The target was a bacterial protein containing a DUF6948 domain. Its binding site spanned several strands and the neighboring loops, and the binder was a 63-residue minibinder. All structures and binding outcomes described here were computed, not measured.

Target sequence: MTTQQQENQQGRPVLVTTAHRGVFFGYANATDGETITLTRARLCVYWSPKLRGFMGLAAHGPDADCRIGPAADITLRAITSVVEVAAEAVARFEAAPWR

Starting binder sequence: MTFRELREILEKNEDEGMRELLRLFQEKHPDLDYSAMMQSMGAIFALVYDTDNNDDENVENYI

This is the structural model for those sequences.
């Protein structure tokens, strides 16, 4: 039982971007529709310039200079991209606090 | 203030909606620098325009 079991129970980890510059980390079972429902979704409120945009956020994950919002189940619309999140980055998103 | 209320203000008078959101950020995060504040306000707009099912949530819970 490994990463596969986690994805099957929660969906796969993705970073979703939207038309008004939203960036959301969360878990999706389906990403091919006009909307995407994410579970335990975290709005990426801001992230450090060192990450070089949301692609860097997906590859590396948040550091202490980033602010990652509270977890919620959210349905997103106006999707502009879906980015796979690296395993290292997933761990960092899951560890990021919301104060 | 709820996300529905913020969206309605922004649709009527964008400057008023921006000032209200800025006031909330300054109240809650007086030490936040300008760049981080602007990025944070932008992120709130995604919750206003690009999500379903959060109209009754308080904006303050996400700032």
């Amino acid at each position: 039982m490994t990463t596969q079991q986690q994805e099957n129970q929660q969906g796969r980890p993705v970073l979703v971007t939207t038309a008004h510059r939203g960036v959301f980390f969360g878990y999706a079972n389906a990403t091919d529709g006009e909307t995407i429902t994410l579970t335990r979704a975290r709005l990426c409120v801001y992230w450090s310039p060192k990450l070089r945009g949301f692609m860097g956020l997906a590859a590396h994950g948040p550091d202490a200079d980033c602010r990652i919002g509270p977890a919620a189940d959210i349905t997103l619309r106006a999707i502009t991209s879906v980015v796979e999140v690296a395993a290292e980055a997933v761990a960092r998103f899951e560890a990021a606090p919301w104060r | 203030m709820t996300f529905r209320e913020l969206r309605e203000i922004l649709e009527k008078n964008e400057d008023e909606g921006m000032r209200e959101l800025l006031r909330l950020f300054q109240e809650k995060h007086p030490d936040l620098d300008y760049s981080a504040m602007m990025q944070s306000m932008g992120a709130i707009f995604a919750l206003v325009y690009d999500t379903d099912n959060n109209d009754d949530e308080n904006v303050e819970n996400y700032i």

At the start, the binder's third helix laid A43, A46 and L47 on a hydrophobic patch formed by target F24, L43 and V45. At the helix's end, binder D50 hydrogen-bonded to target T18 and H20, and the following loop ran alongside target I74 to R77. Each step altered the template, meaning the best design up to that point.

Step 1 changed L to K at position 32, and predicted affinity stayed about level with the template's. This binder loop residue lost its packing on target Y46 and placed a positive charge near target R67, whose hydrogen bond to binder H29 disappeared. These contacts apparently mattered little, and the template was kept.

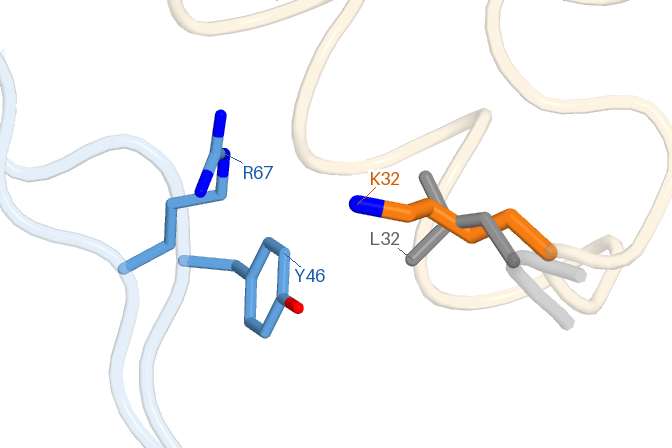
L to K at position 32, with the old side chain gray, the new one orange, and target Y46 and R67 blue. Dashes in these pictures mark polar contacts in a single prediction; the text counts only contacts that most of the models share.

In step 2, D to L at position 52 seemed favorable to modelled binding. This loop residue gave up a salt bridge to target R77 but packed against target T35, T75 and R77, keeping its backbone hydrogen bond to T75. Covering the nonpolar parts of those side chains was probably worth more than the charge pair. The variant became the template.

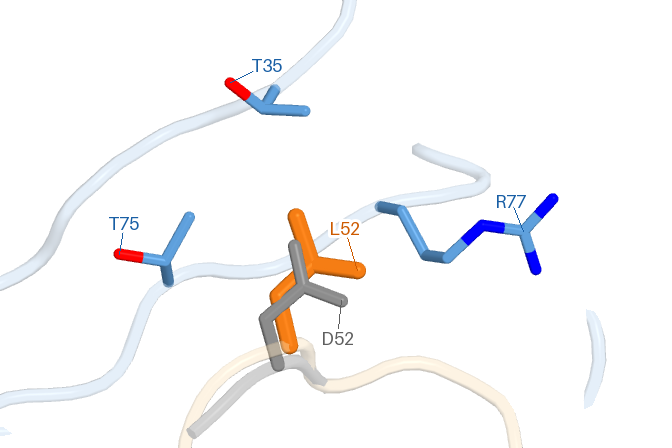
D to L at position 52, beside target T35, T75 and R77.

For step 3, A to Y at position 43, the computed verdict was strongly unfavorable. The alanine had sat on the third helix against target L43 and V45, where a large ring probably lacked room. The variant could not be placed reliably and was dropped.

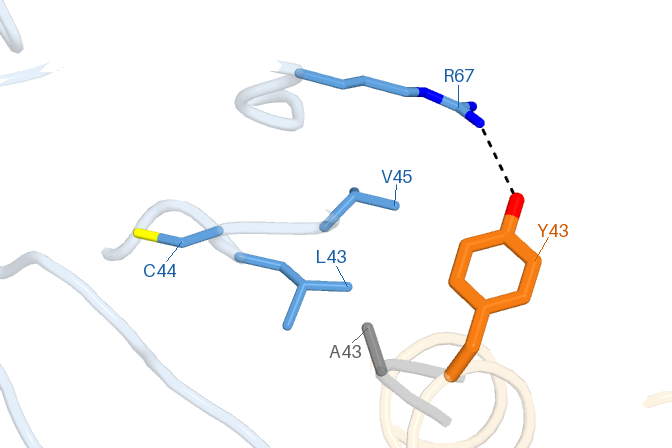
A to Y at position 43, near target L43, V45 and R67.

Step 4 combined S to W at position 40 with N to E at position 53, and raised predicted affinity. On the helix, serine had only grazed target V45 and Y46, whereas tryptophan packed against target V45, R67 and W98, plausibly burying more surface. In the loop, glutamate lost the asparagine's packing on target I74 and its hydrogen bonds to the backbone of target D73 and T75. Both changes were carried forward, although this step did not separate their effects.

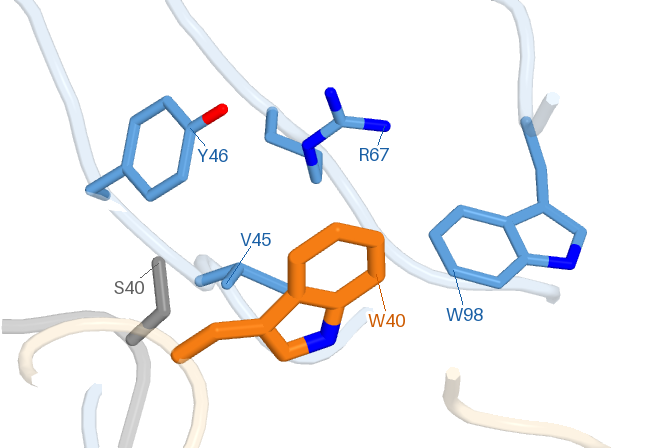
S to W at position 40, among target V45, Y46, R67 and W98.

Step 5, W to D at position 40 with L to E at position 52, was computed to bind far more weakly. Acids replaced two hydrophobic side chains, one lying on target V45, R67 and W98 and the other on target T75 and R77. No dependable complex emerged, suggesting that the nearby arginines could not compensate for lost packing.

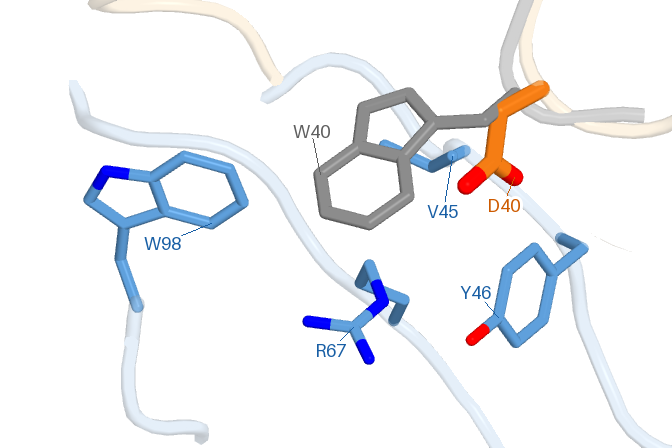
W to D at position 40, overlaid on the template's pose near target V45, R67 and W98.

With D to E at position 50 and I to L at position 63, the step 6 variant's predicted affinity sank far below the template's, and its placement was uncertain. Binder D50 had hydrogen-bonded to target T18, A19, H20 and R77, while the terminal I63 only brushed target W98. The longer acid was therefore the likelier cause, though it was not tested alone.

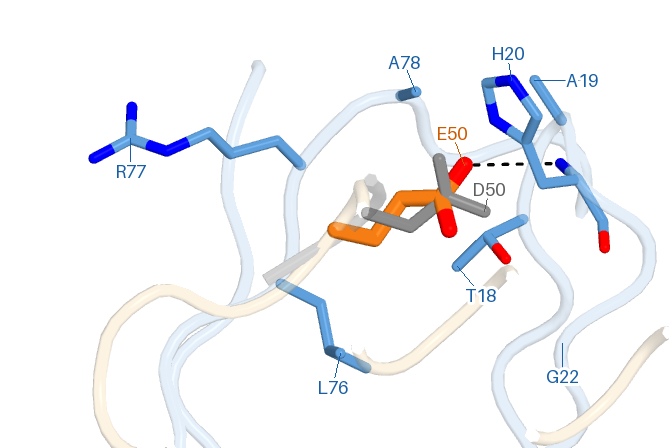
D to E at position 50, with target T18, A19, H20 and R77.

In step 7, Y to L at position 49 appeared inconsequential for modelled binding. Both side chains lay against target H20, and the backbone hydrogen bond to target R77 persisted. Binder A46 and T51 gained packing on target H20 and F24, respectively, without evident benefit. The template kept its tyrosine.

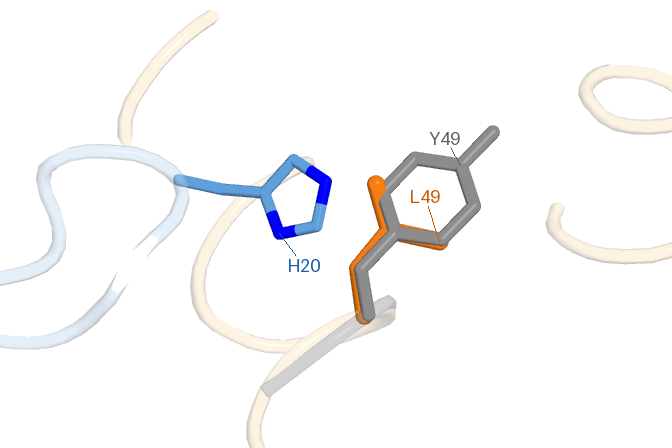
Y to L at position 49, next to target H20.

For step 8, L to D at position 52, the predicted verdict was strongly unfavorable. Restoring the starting aspartate removed the leucine that covered target T75 and R77, and left no reliable binding arrangement. As in step 2, hydrophobic packing seemed to suit this position better than charge.

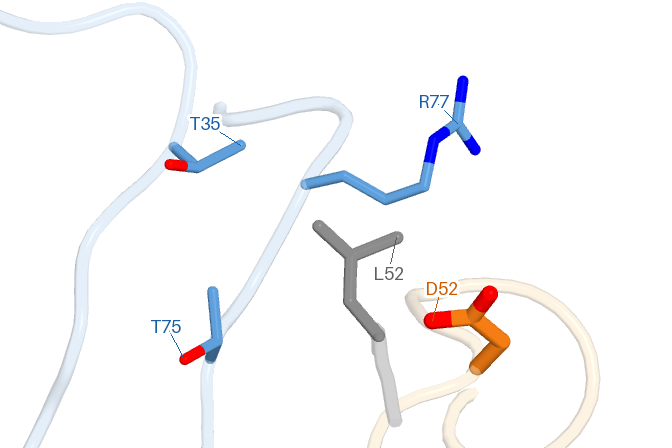
L to D at position 52, overlaid on the template's pose beside target T35, T75 and R77.

Step 9 paired W to Q at position 40 with N to M at position 61, and sharply lowered expected affinity. Binder N61, in a loop, had made only glancing contact with target P70 and W98. Losing the tryptophan's broad packing was the more plausible explanation, but the modelled complex was too uncertain to confirm it.

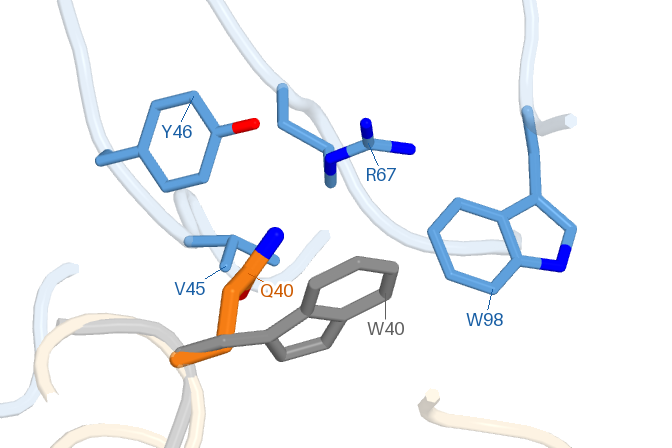
W to Q at position 40, overlaid on the template's pose near target V45, R67 and W98.

Step 10, W to S at position 40 alone, gave far weaker computed binding and no trustworthy placement. This reversal isolated the tryptophan, indicating that the template depended on it, probably because serine was too small to span target V45, R67 and W98.

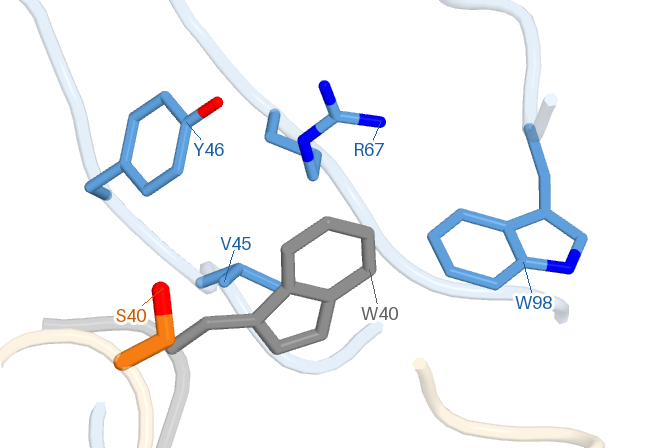
W to S at position 40, overlaid on the template's pose near target V45, R67 and W98.

In step 11, with A to V at position 43 and L to Y at position 47, predicted affinity fell far below the template's. The original helix residues had together covered target F24, L43 and V45. Both replacements were bulkier and may have crowded this patch, but the bound geometry was unresolved and neither could be singled out.

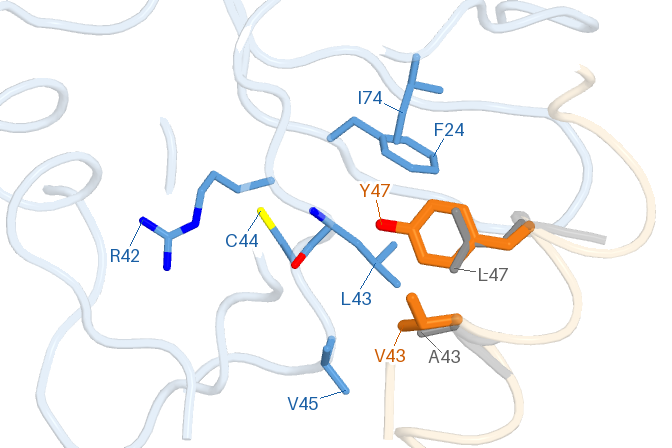
A to V at position 43 and L to Y at position 47, overlaid on the template's pose by target F24, L43 and V45.

In step 12, Y to L at position 49 with E to N at position 53 seemed favorable to predicted binding. Leucine kept the tyrosine's contacts, and asparagine lightly touched target T75, where glutamate had lacked a steady partner. Binder D50 gained a salt bridge to target R77, and the extra packing of step 7 returned. Since leucine alone had been neutral, the gain probably came from position 53 or from the combination. Both changes entered the template.

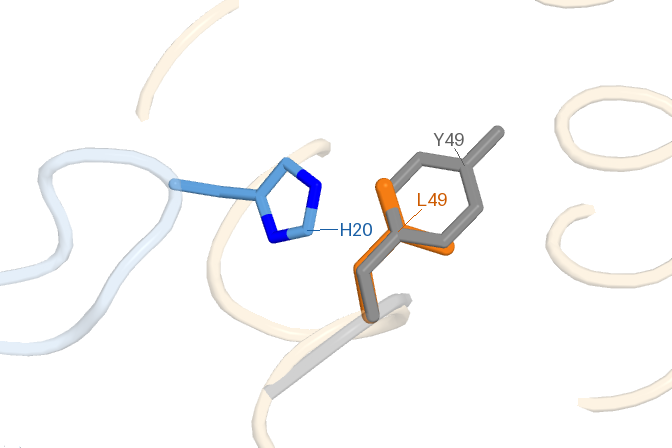
Y to L at position 49, shown with target H20.

For step 13, D to E at position 50 with L to G at position 52, the computed verdict was strongly unfavorable. The longer acid may have strained the hydrogen bonds around target T18 and H20, while glycine left no side chain to cover target T75 and R77. No reliable structure was available to distinguish these effects.

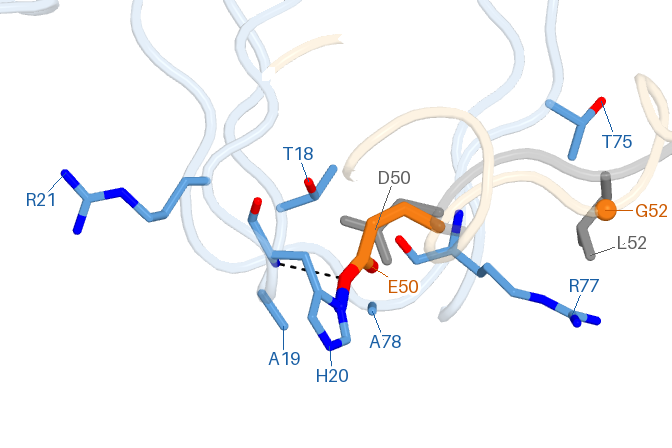
D to E at position 50 and L to G at position 52, with target T18, H20, T75 and R77.

Step 14, A to S at position 46 with D to E at position 50, greatly lowered predicted affinity. Serine stayed against target H20 and added a hydrogen bond to its backbone. Glutamate kept the aspartate's hydrogen bonds but lost the salt bridge to target R77, while binder A36 and T51 lost packing on target Y46 and F24. The helix may have shifted, though these differences only partly explained so large a drop.

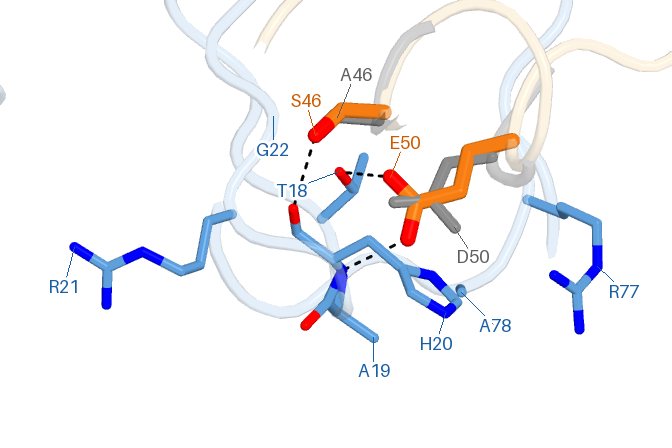
A to S at position 46 and D to E at position 50, with target T18, H20 and R77.

Step 15, F to K at position 45, was computed to bind more tightly, and the variant became the template. The phenylalanine, on the third helix, had no consistent target contact, and lysine merely skimmed target H20. The contacts did not explain the gain, although a charged side chain may have better suited a position at the interface's edge.

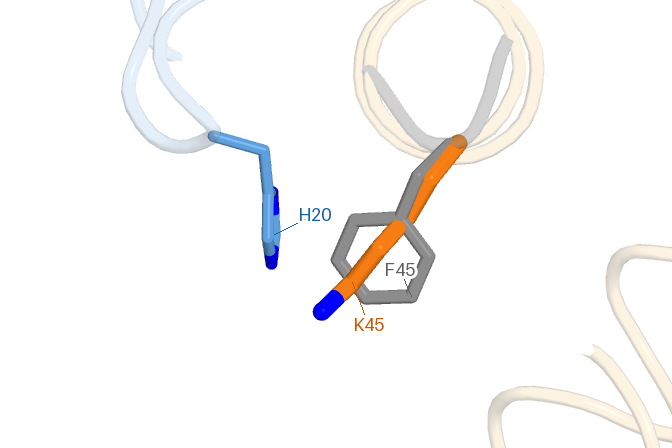
F to K at position 45, near target H20.

With L to P at position 47 and D to W at position 50, the step 16 variant's expected affinity sank far below the template's. Proline still touched target F24 and L43, but it tends to distort helices. Tryptophan lay against target A19, H20, R77 and A78, sacrificing the hydrogen bonds to T18 and H20 and the salt bridge to R77. Binder A36, A43 and A46 also lost contacts, suggesting a poorly seated helix.

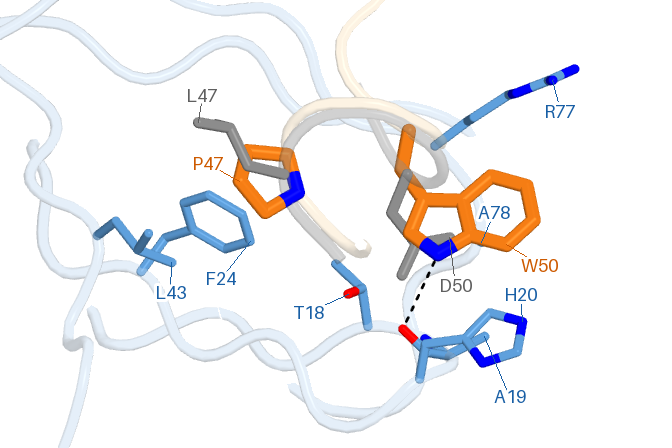
L to P at position 47 and D to W at position 50, with target T18, H20, F24, L43 and R77.

In step 17, L to Y at position 49 seemed to make little difference to computed binding. Packing on target H20 and the backbone hydrogen bond to target R77 were again unchanged, so the ring apparently added nothing. Leucine stayed in the template.

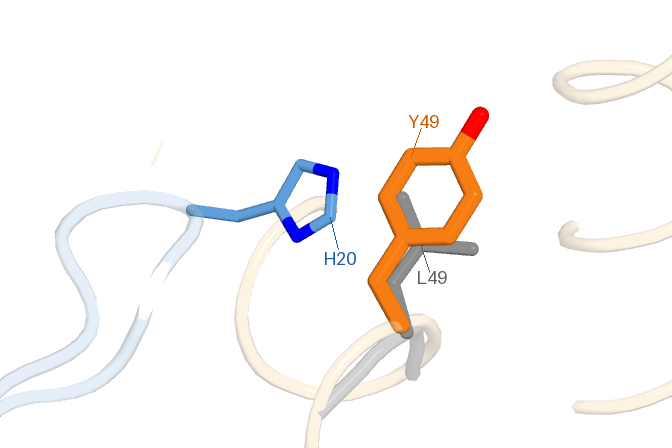
L to Y at position 49, beside target H20.

For step 18, L to E at both positions 49 and 52, the predicted verdict was strongly unfavorable. The leucines had rested on target H20, T75 and R77, and the variant had no well-defined placement. Lost packing and extra negative charge around binder D50 were both plausible causes.

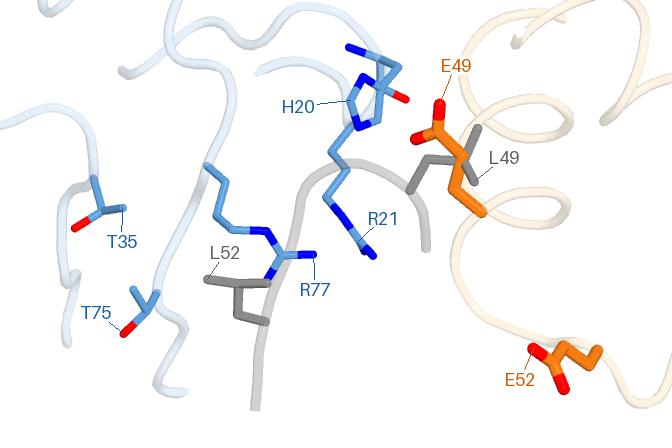
L to E at positions 49 and 52, with target H20, T75 and R77.

The best design overall came from step 15 and was predicted to bind far better than the start, with a confidently modelled interface. It carried S to W at position 40, F to K at position 45, Y to L at position 49 and D to L at position 52.

Final binder sequence: MTFRELREILEKNEDEGMRELLRLFQEKHPDLDYSAMMQWMGAIKALVLDTLNNDDENVENYI

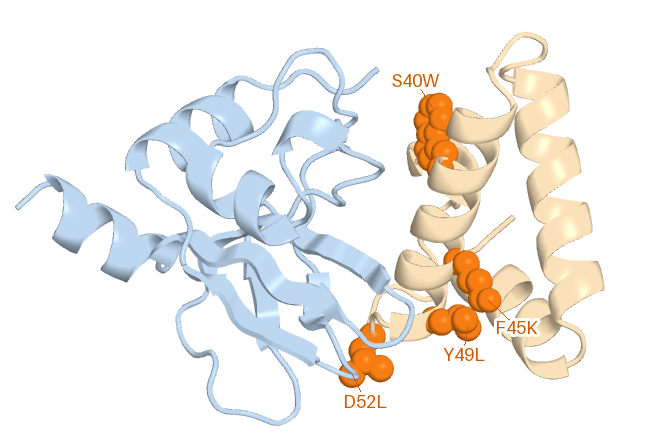
The whole final complex, with the target pale blue, the binder pale orange and side chains differing from the start as orange spheres.

Taken together, the predictions favored an interface carried by the binder's third helix and the following loop. The clearest preferences were tryptophan at position 40, against target V45, R67 and W98, and leucine at position 52, against target T75 and R77. Between them, the favored designs kept a small alanine at 43 and a leucine at 47 on the hydrophobic patch, and a short aspartate at 50 bonding to target T18, H20 and R77, although positions 47 and 50 were never changed alone. Binder position 49 accepted leucine or tyrosine, position 45 favored lysine over phenylalanine, and position 53 probably favored asparagine over glutamate. The predictions argued against small or polar residues at 40, added bulk at 43, replacing L47 or D50, and acids at 40 or 52, despite the target arginines beside them.